The target is a DUF1330 domain-containing protein from Actinomycetota, and the chain used here may represent just one domain of it.

Target sequence: MDIQQTEKIEEIEMSVYFVVQEQVNDQDGLERYMKAASASSLGRGRAIIVDNNVTAVEGDWHGSRLVVLEFDDDEAFREWYDSPEYQEALPLRLSSTDSRAVLAKGLR

The binder is a 67-residue miniprotein with the starting sequence: SLPPDEGNAFMVVFATYVIQTDVDDEEIIDYGIDYLERYLRVVDDPRAEELYRRLLELRERVRRANQ

Structure prediction before any mutation:
Amino acid sequence: MDIQQTEKIEEIEMSVYFVVQEQVNDQDGLERYMKAASASSLGRGRAIIVDNNVTAVEGDWHGSRLVVLEFDDDEAFREWYDSPEYQEALPLRLSSTDSRAVLAKGLR
Amino acid sequence: SLPPDEGNAFMVVFATYVIQTDVDDEEIIDYGIDYLERYLRVVDDPRAEELYRRLLELRERVRRANQ
């Protein structure tokens, strides 16, 4: 008996990863962002990587800060990202950094 | 769902930033400490406990530097 068999016909839910590369231009502003954003809840999200001084291996990597957050699905990401609490904090991050962010599909 | 652990995931982002960049604002450090104290009362989380200890050490260094 294999519980996996019941899942292979149906839609497989895949984690999504919010991946942010940041060059920090205003550290005081980012500190204010961090405090404001900490009032939000990731809910069904998890921090996977927080590295404030990444090591470049190849190519031109943008910024020195990398954050990767994992969510169960797109809805879990939206519950956090679109929350009033996070949206209130977001302008502080965007004004304090030069950021590039994507949502990527995980293998699981 | 795992609300206490998952609800504190941004605090991991917050605390890691504060520690890795040596933030010197005691209000910011205290906010992180207070949050992790409440979290650790209900969740057994070794990584959060390590972040908490590091925040306590940082606060002590900052308090001495501000005297």

The site on the target combines a helical stretch from Q27 to S40, the loop that follows it, and a strand bearing A47, V50 and D51 that leads into N52. Nonpolar side chains such as L30, M34 and L42 lie among polar and charged ones such as E31, K35 and S38. The starting binder lays its first helix across this surface, with its second helix touching near K35 and S38.

All structures and effects described here come from computation, and none from experiment. Each mutant is made from the best design so far, called the reference, and is compared with it.

The first mutation is A to I at position 9, early in the binder's first helix, where alanine rests against target L42 and R46. It is predicted to destabilize the complex. The mutant cannot be placed reliably on the target, so its contacts are unknown. A bulky, beta-branched side chain may be hard to fit so close to the target's loop.

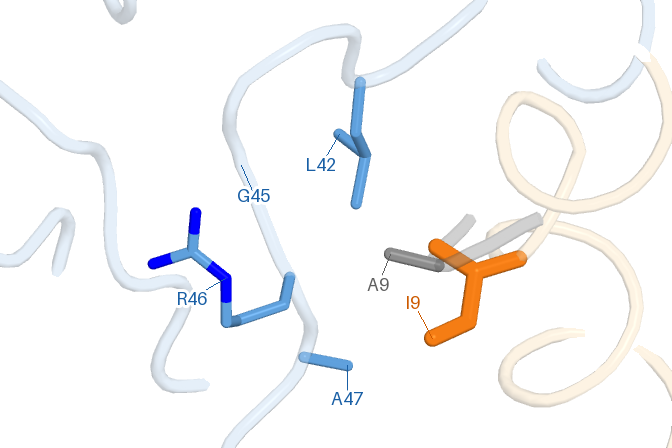
A to I at binder position 9, with the old side chain in gray, the new one in orange, and target L42, G45, R46 and A47 in blue. These views use one predicted model apiece and draw its polar contacts as dashes; a bond that most other predictions lack is treated as absent in the text.

A to P at position 9 replaces the same alanine beside target L42 and R46. This variant is predicted to be a stronger binder than the reference, and it becomes the new reference. Proline lies against target G45, R46 and A47. Elsewhere, binder N8 and Y17 gain hydrogen bonds to the target's S40 backbone and E31, respectively, and binder F10 reaches target W80. Some contacts lapse, including the salt bridge from binder E27 to target K35 and the hydrogen bond from binder Y31 to target S38. Proline is compact and often well tolerated at the start of a helix, and it may help this one settle into the site.

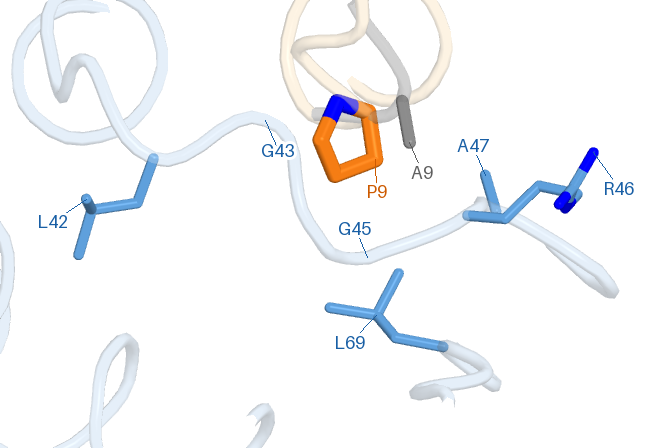
A to P at binder position 9, shown with target L42, G45, R46 and A47.

Next door, F to W at position 10 alters a ring that contacts target A37, S38 and W80. The prediction places this mutant above the reference, and the mutation is carried forward. Tryptophan keeps those contacts, adds target Y33 and forms a hydrogen bond to the backbone of A37, although binder N8 loses its bond to target S40. The indole probably suits this partly polar pocket because it offers both a broad aromatic face and an NH donor.

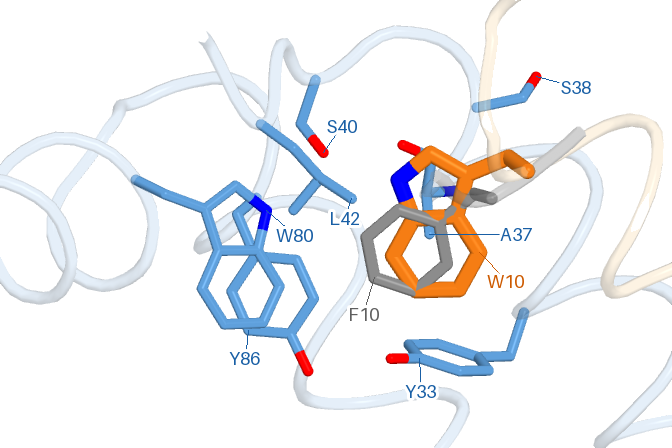
F to W at binder position 10, shown with target Y33, A37, S38, L42 and W80.

V to L at position 13 lengthens a first-helix side chain that sits against target V50. The computed outcome is a strong destabilization of the complex. Leucine still touches V50 and also reaches target A47 and V67, so lost contact does not explain the result. One possibility is that the longer side chain crowds a space that valine already fills well.

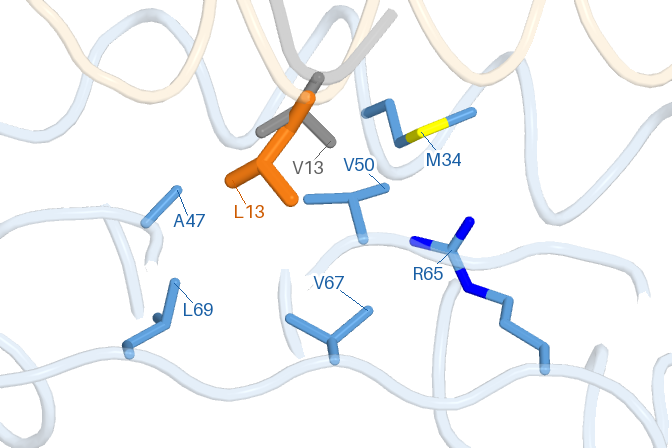
V to L at binder position 13, shown with target A47, V50 and V67.

One helical turn along, Y to G at position 17 replaces a tyrosine that lies against target L30, E31, M34 and N52 and hydrogen-bonds to E31. This variant is expected to bind far more weakly than the reference. No dependable bound structure emerges. Glycine has neither the ring nor the hydroxyl, and its flexibility may also loosen the helix.

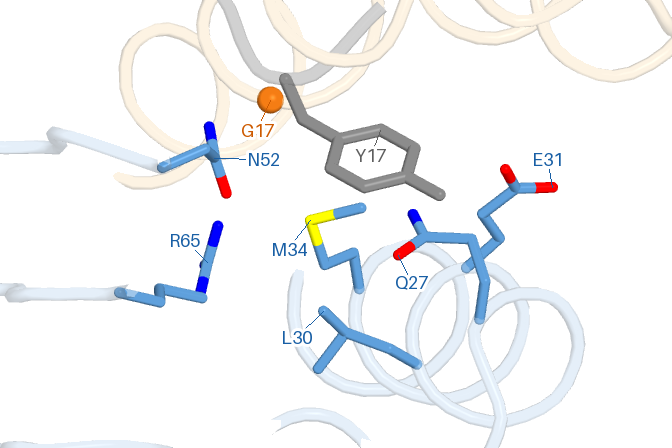
Y to G at binder position 17, shown with target L30, E31, M34 and N52.

Y to S at position 17 puts a small polar residue in place of the same tyrosine, with its ring against target L30 and M34 and its bond to E31. The calculation ranks this mutant below the reference. Serine touches target M34 and hydrogen-bonds to target R65, but the tyrosine's other contacts are gone. The penalty is smaller than with glycine, which suggests that a hydroxyl with a partner makes up for part of the loss.

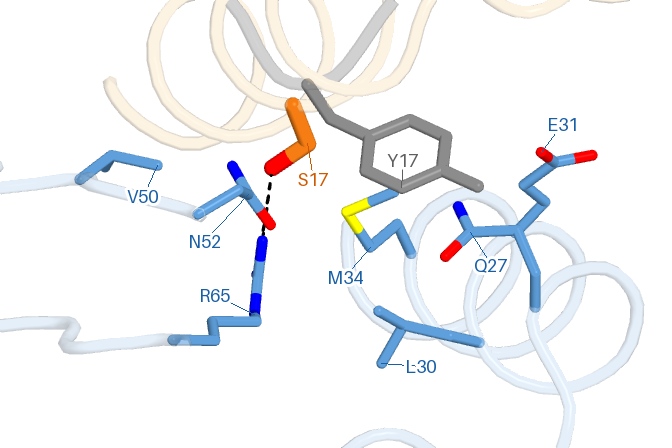
Y to S at binder position 17, shown with target L30, E31, M34 and R65.

On the binder's second helix, Y to T at position 31 changes a residue that leans on target K35. The mutation is predicted to stabilize the complex, and it joins P9 and W10 in the reference. Threonine only grazes K35, while binder W10 exchanges its contact with target W80 for one with S41. The threonine's own contacts do not explain the gain. Removing a large ring at the rim may let the first helix seat more comfortably.

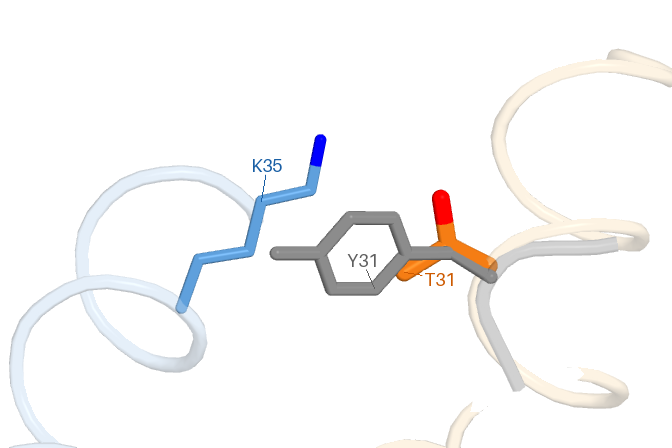
Y to T at binder position 31, shown with target K35.

Q to E at position 20 concerns the far end of the first helix, where glutamine rests on target N52 and hydrogen-bonds to both its backbone and its side chain. The variant is modelled as a much weaker binder than the reference. Glutamate retains those interactions but brings a negative charge close to target D51. Binder Y17 also loses its bond to target E31, and both Y17 and T21 lose touch with target N52. Charge repulsion is a likely cause, since the side chain hardly changes in shape.

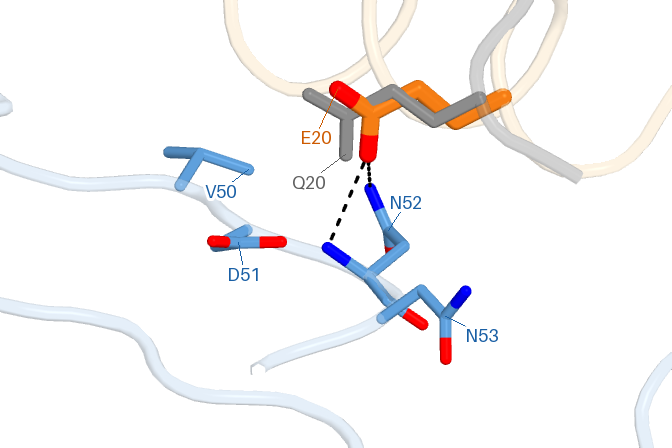
Q to E at binder position 20, shown with target V50, D51, N52 and N53.

Y to F at position 17 removes just the hydroxyl from the tyrosine that contacts target L30, M34 and N52 and bonds to E31. In predicted binding, the mutant falls far below the reference. Phenylalanine touches target Q27, L30 and M34 but no longer E31 or N52. The binder shifts as a whole, and its P9 and W10 come away from target L42. Taken with the glycine and serine mutants, this suggests that a hydrogen bond from position 17 helps hold the helix in register, which a ring alone does not do.

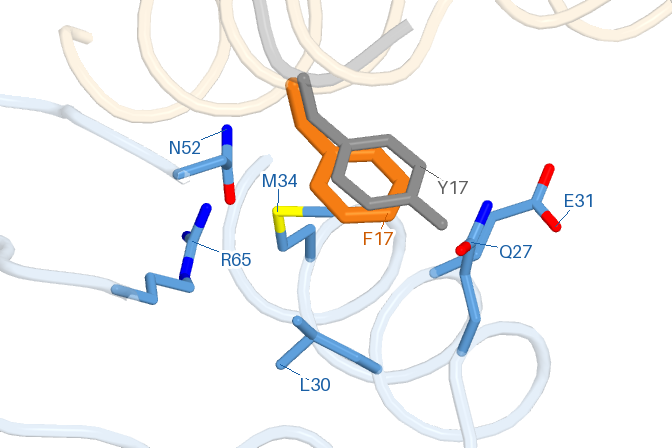
Y to F at binder position 17, shown with target Q27, L30, E31, M34 and N52.

Q to Y at position 20 substitutes an aromatic ring for the amide that bonds to target N52. The complex is predicted to be greatly destabilized. The binder's placement becomes too uncertain for contacts to be assigned. Tyrosine can form hydrogen bonds, but its size and rigidity probably keep it from reproducing those of glutamine.

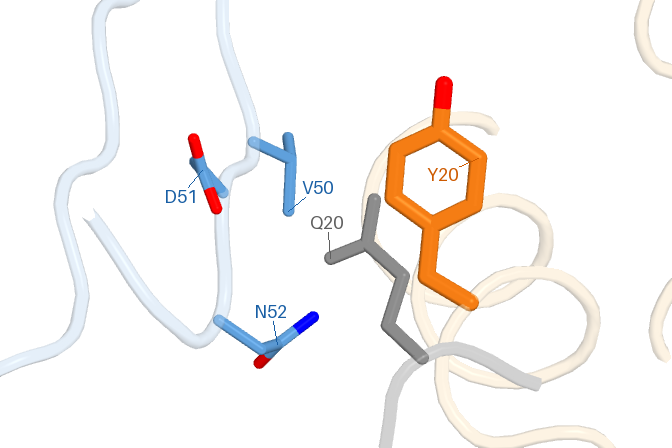
Q to Y at binder position 20, shown with target V50, D51 and N52.

Y to I at position 35 affects a second-helix residue that only brushes target K35 and S38. This variant is computed to be a far weaker binder than the reference. Isoleucine makes no consistent contact with the target. Binder W10 trades target S41 for W80, and binder Y17 loses target N52. These modest changes do not readily account for so large an effect. The tyrosine may support the binder's own structure, and through it the residues that face the target.

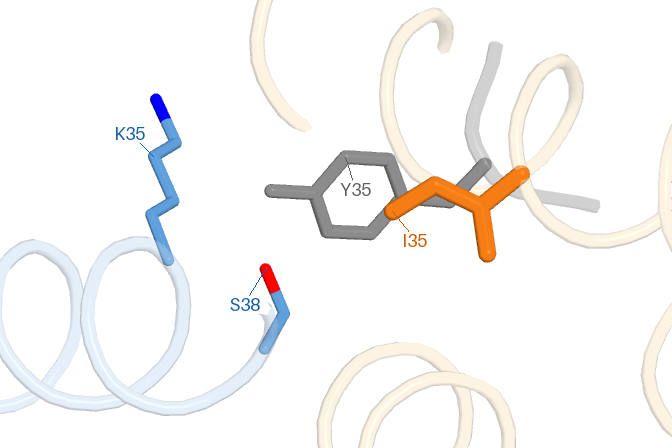
Y to I at binder position 35, shown with target K35 and S38.

W to F at position 10 restores the starting residue. In the current reference, tryptophan contacts target Y33, M34, A37, S38, S41 and L42 and hydrogen-bonds to the backbones of A37 and S41. The prediction puts the mutant below the reference. Phenylalanine occupies much of the same pocket and reaches target L69 and W80, but it loses M34, S41 and the backbone bonds. The comparison agrees with the earlier one at this position and supports a role for the indole's hydrogen bonding.

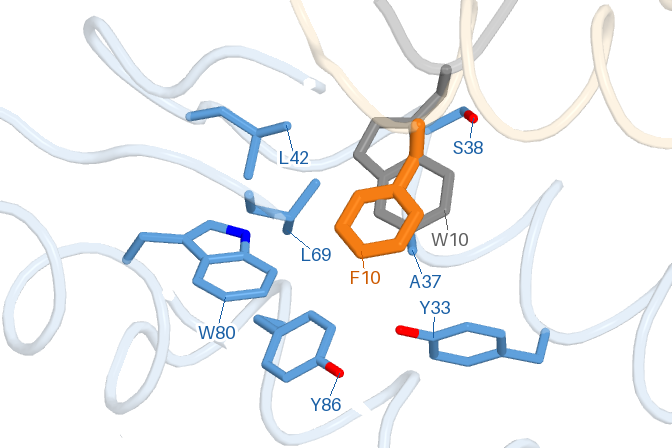
W to F at binder position 10, shown with target Y33, A37, S38, L42, L69 and W80.

Q to V at position 20 places a short, branched side chain where glutamine bonds to target N52. The modelled result is a much less stable complex. No trustworthy bound arrangement is found. Valine lacks both the reach and the polar group of glutamine, so this end of the helix probably loses its attachment.

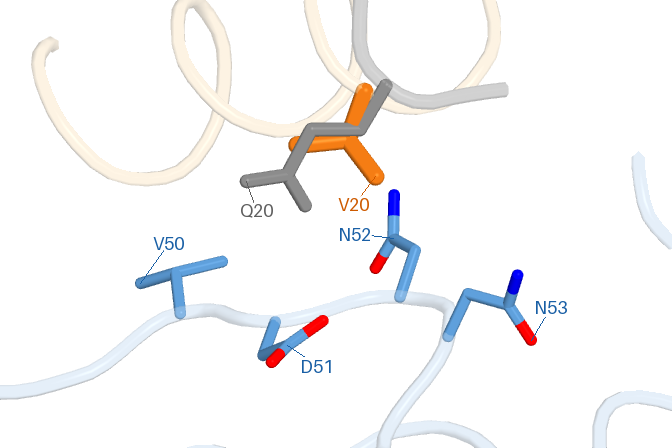
Q to V at binder position 20, shown with target V50, D51, N52 and N53.

P to W at position 9 replaces the proline, which in the current reference nestles against target S41 and L42. The variant is predicted to bind much more weakly than the reference. Tryptophan contacts target G45, R46, A47 and L69 and hydrogen-bonds to the backbones of R44 and G45. However, binder W10 loses target L42, and binder Y17 loses target N52. Bulk here may disturb the seating of the helix by more than the new contacts repay, a reading that also fits the isoleucine mutant.

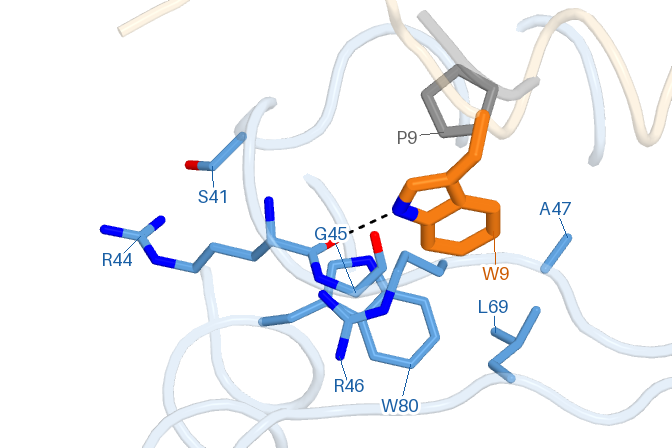
P to W at binder position 9, shown with target S41, R44, G45, R46, A47 and L69.

F to N at position 14 changes a ring in the middle of the first helix that lies across target E31, M34 and K35. The calculation places this mutant far below the reference. Asparagine keeps only the contact with M34, and binder W10 rearranges in its pocket. The phenyl ring probably covers the methionine and the aliphatic stems of the charged residues, a surface that a small amide matches poorly.

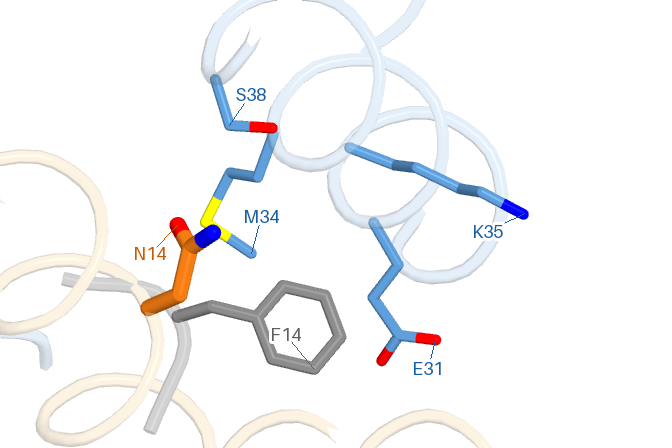
F to N at binder position 14, shown with target E31, M34, K35 and S38.

Q to M at position 20 exchanges the glutamine bonded to target N52 for a nonpolar residue of similar length. The mutation is expected to destabilize the complex severely. The model gives no reliable placement from which to read contacts. Because methionine has comparable reach and flexibility, the result points to the amide itself as the feature that matters.

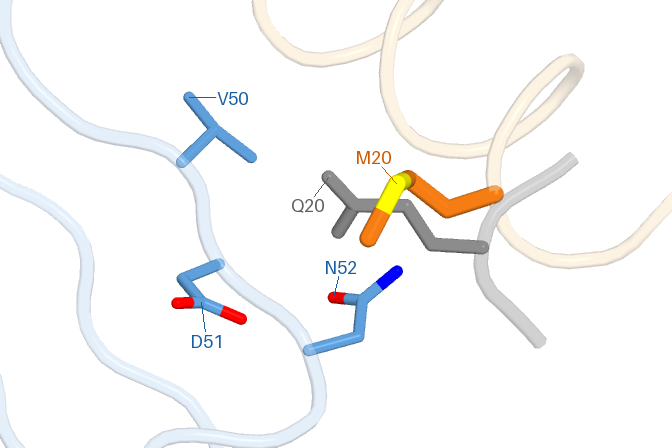
Q to M at binder position 20, shown with target V50, D51 and N52.

T to Q at position 21 lengthens the neighbouring binder residue, which also rests against target N52. This variant is a far weaker predicted binder than the reference. Glutamine still touches N52. Binder N8 and Y17 gain hydrogen bonds to the target's S40 backbone and Q27, respectively, while binder W10 swaps target S41 for W80. The contacts offer no clear explanation, though a compact residue may fit this edge better than a long, flexible one.

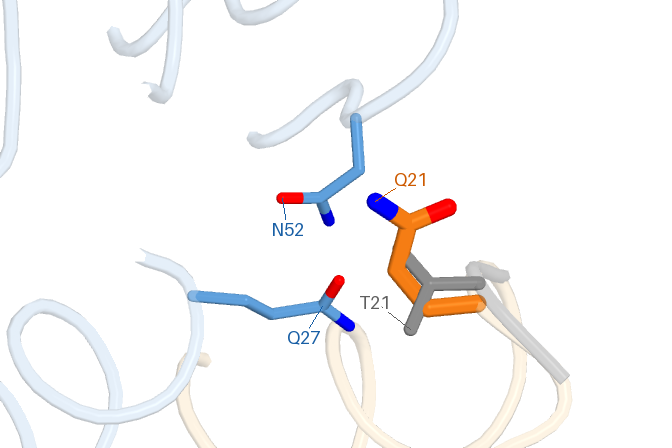
T to Q at binder position 21, shown with target Q27 and N52.

The best design of the series carries A to P at position 9, F to W at position 10 and Y to T at position 31. It is predicted to bind far better than the starting design, and its interface is modelled with confidence.

Final sequence: SLPPDEGNPWMVVFATYVIQTDVDDEEIIDTGIDYLERYLRVVDDPRAEELYRRLLELRERVRRANQ

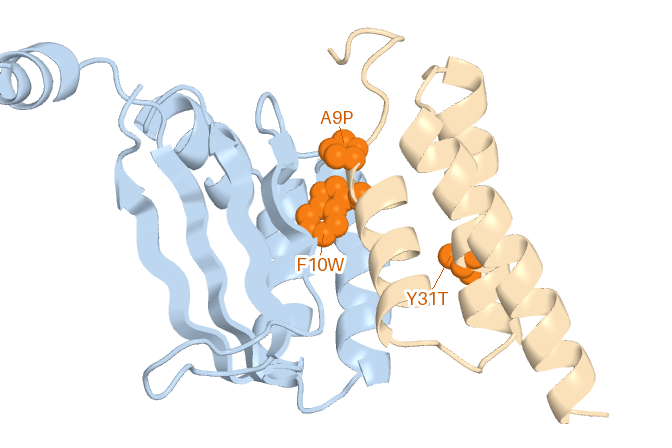
The whole final complex, with the target in pale blue, the binder in pale orange, and the side chains that differ from the start as orange spheres.

For this target, the predictions favor an interface carried by the binder's first helix, chiefly at positions 10, 13, 14, 17 and 20. Tryptophan is preferred at position 10, where it fills the pocket between target Y33 and L42 and bonds to the backbone. Position 13 does better with valine than with leucine against target V50, and position 14 with a nonpolar ring than with a small amide over target M34. Position 17 favors tyrosine, with its ring against target L30 and M34 and its hydroxyl available to E31. Position 20 favors the neutral amide of glutamine, which pairs with target N52 without bringing a charge near D51.

Around this core, the predictions prefer compact residues, with proline at position 9 and threonine at positions 21 and 31. They also favor keeping binder Y35, although it scarcely meets the target. They argue against added bulk at positions 9, 13 and 21, against losing the hydroxyl or the ring at position 17, and against acidic, aromatic or aliphatic replacements at position 20. A larger side chain that reaches more of this target can still lower the predicted affinity, so it is best judged by how the whole helix sits.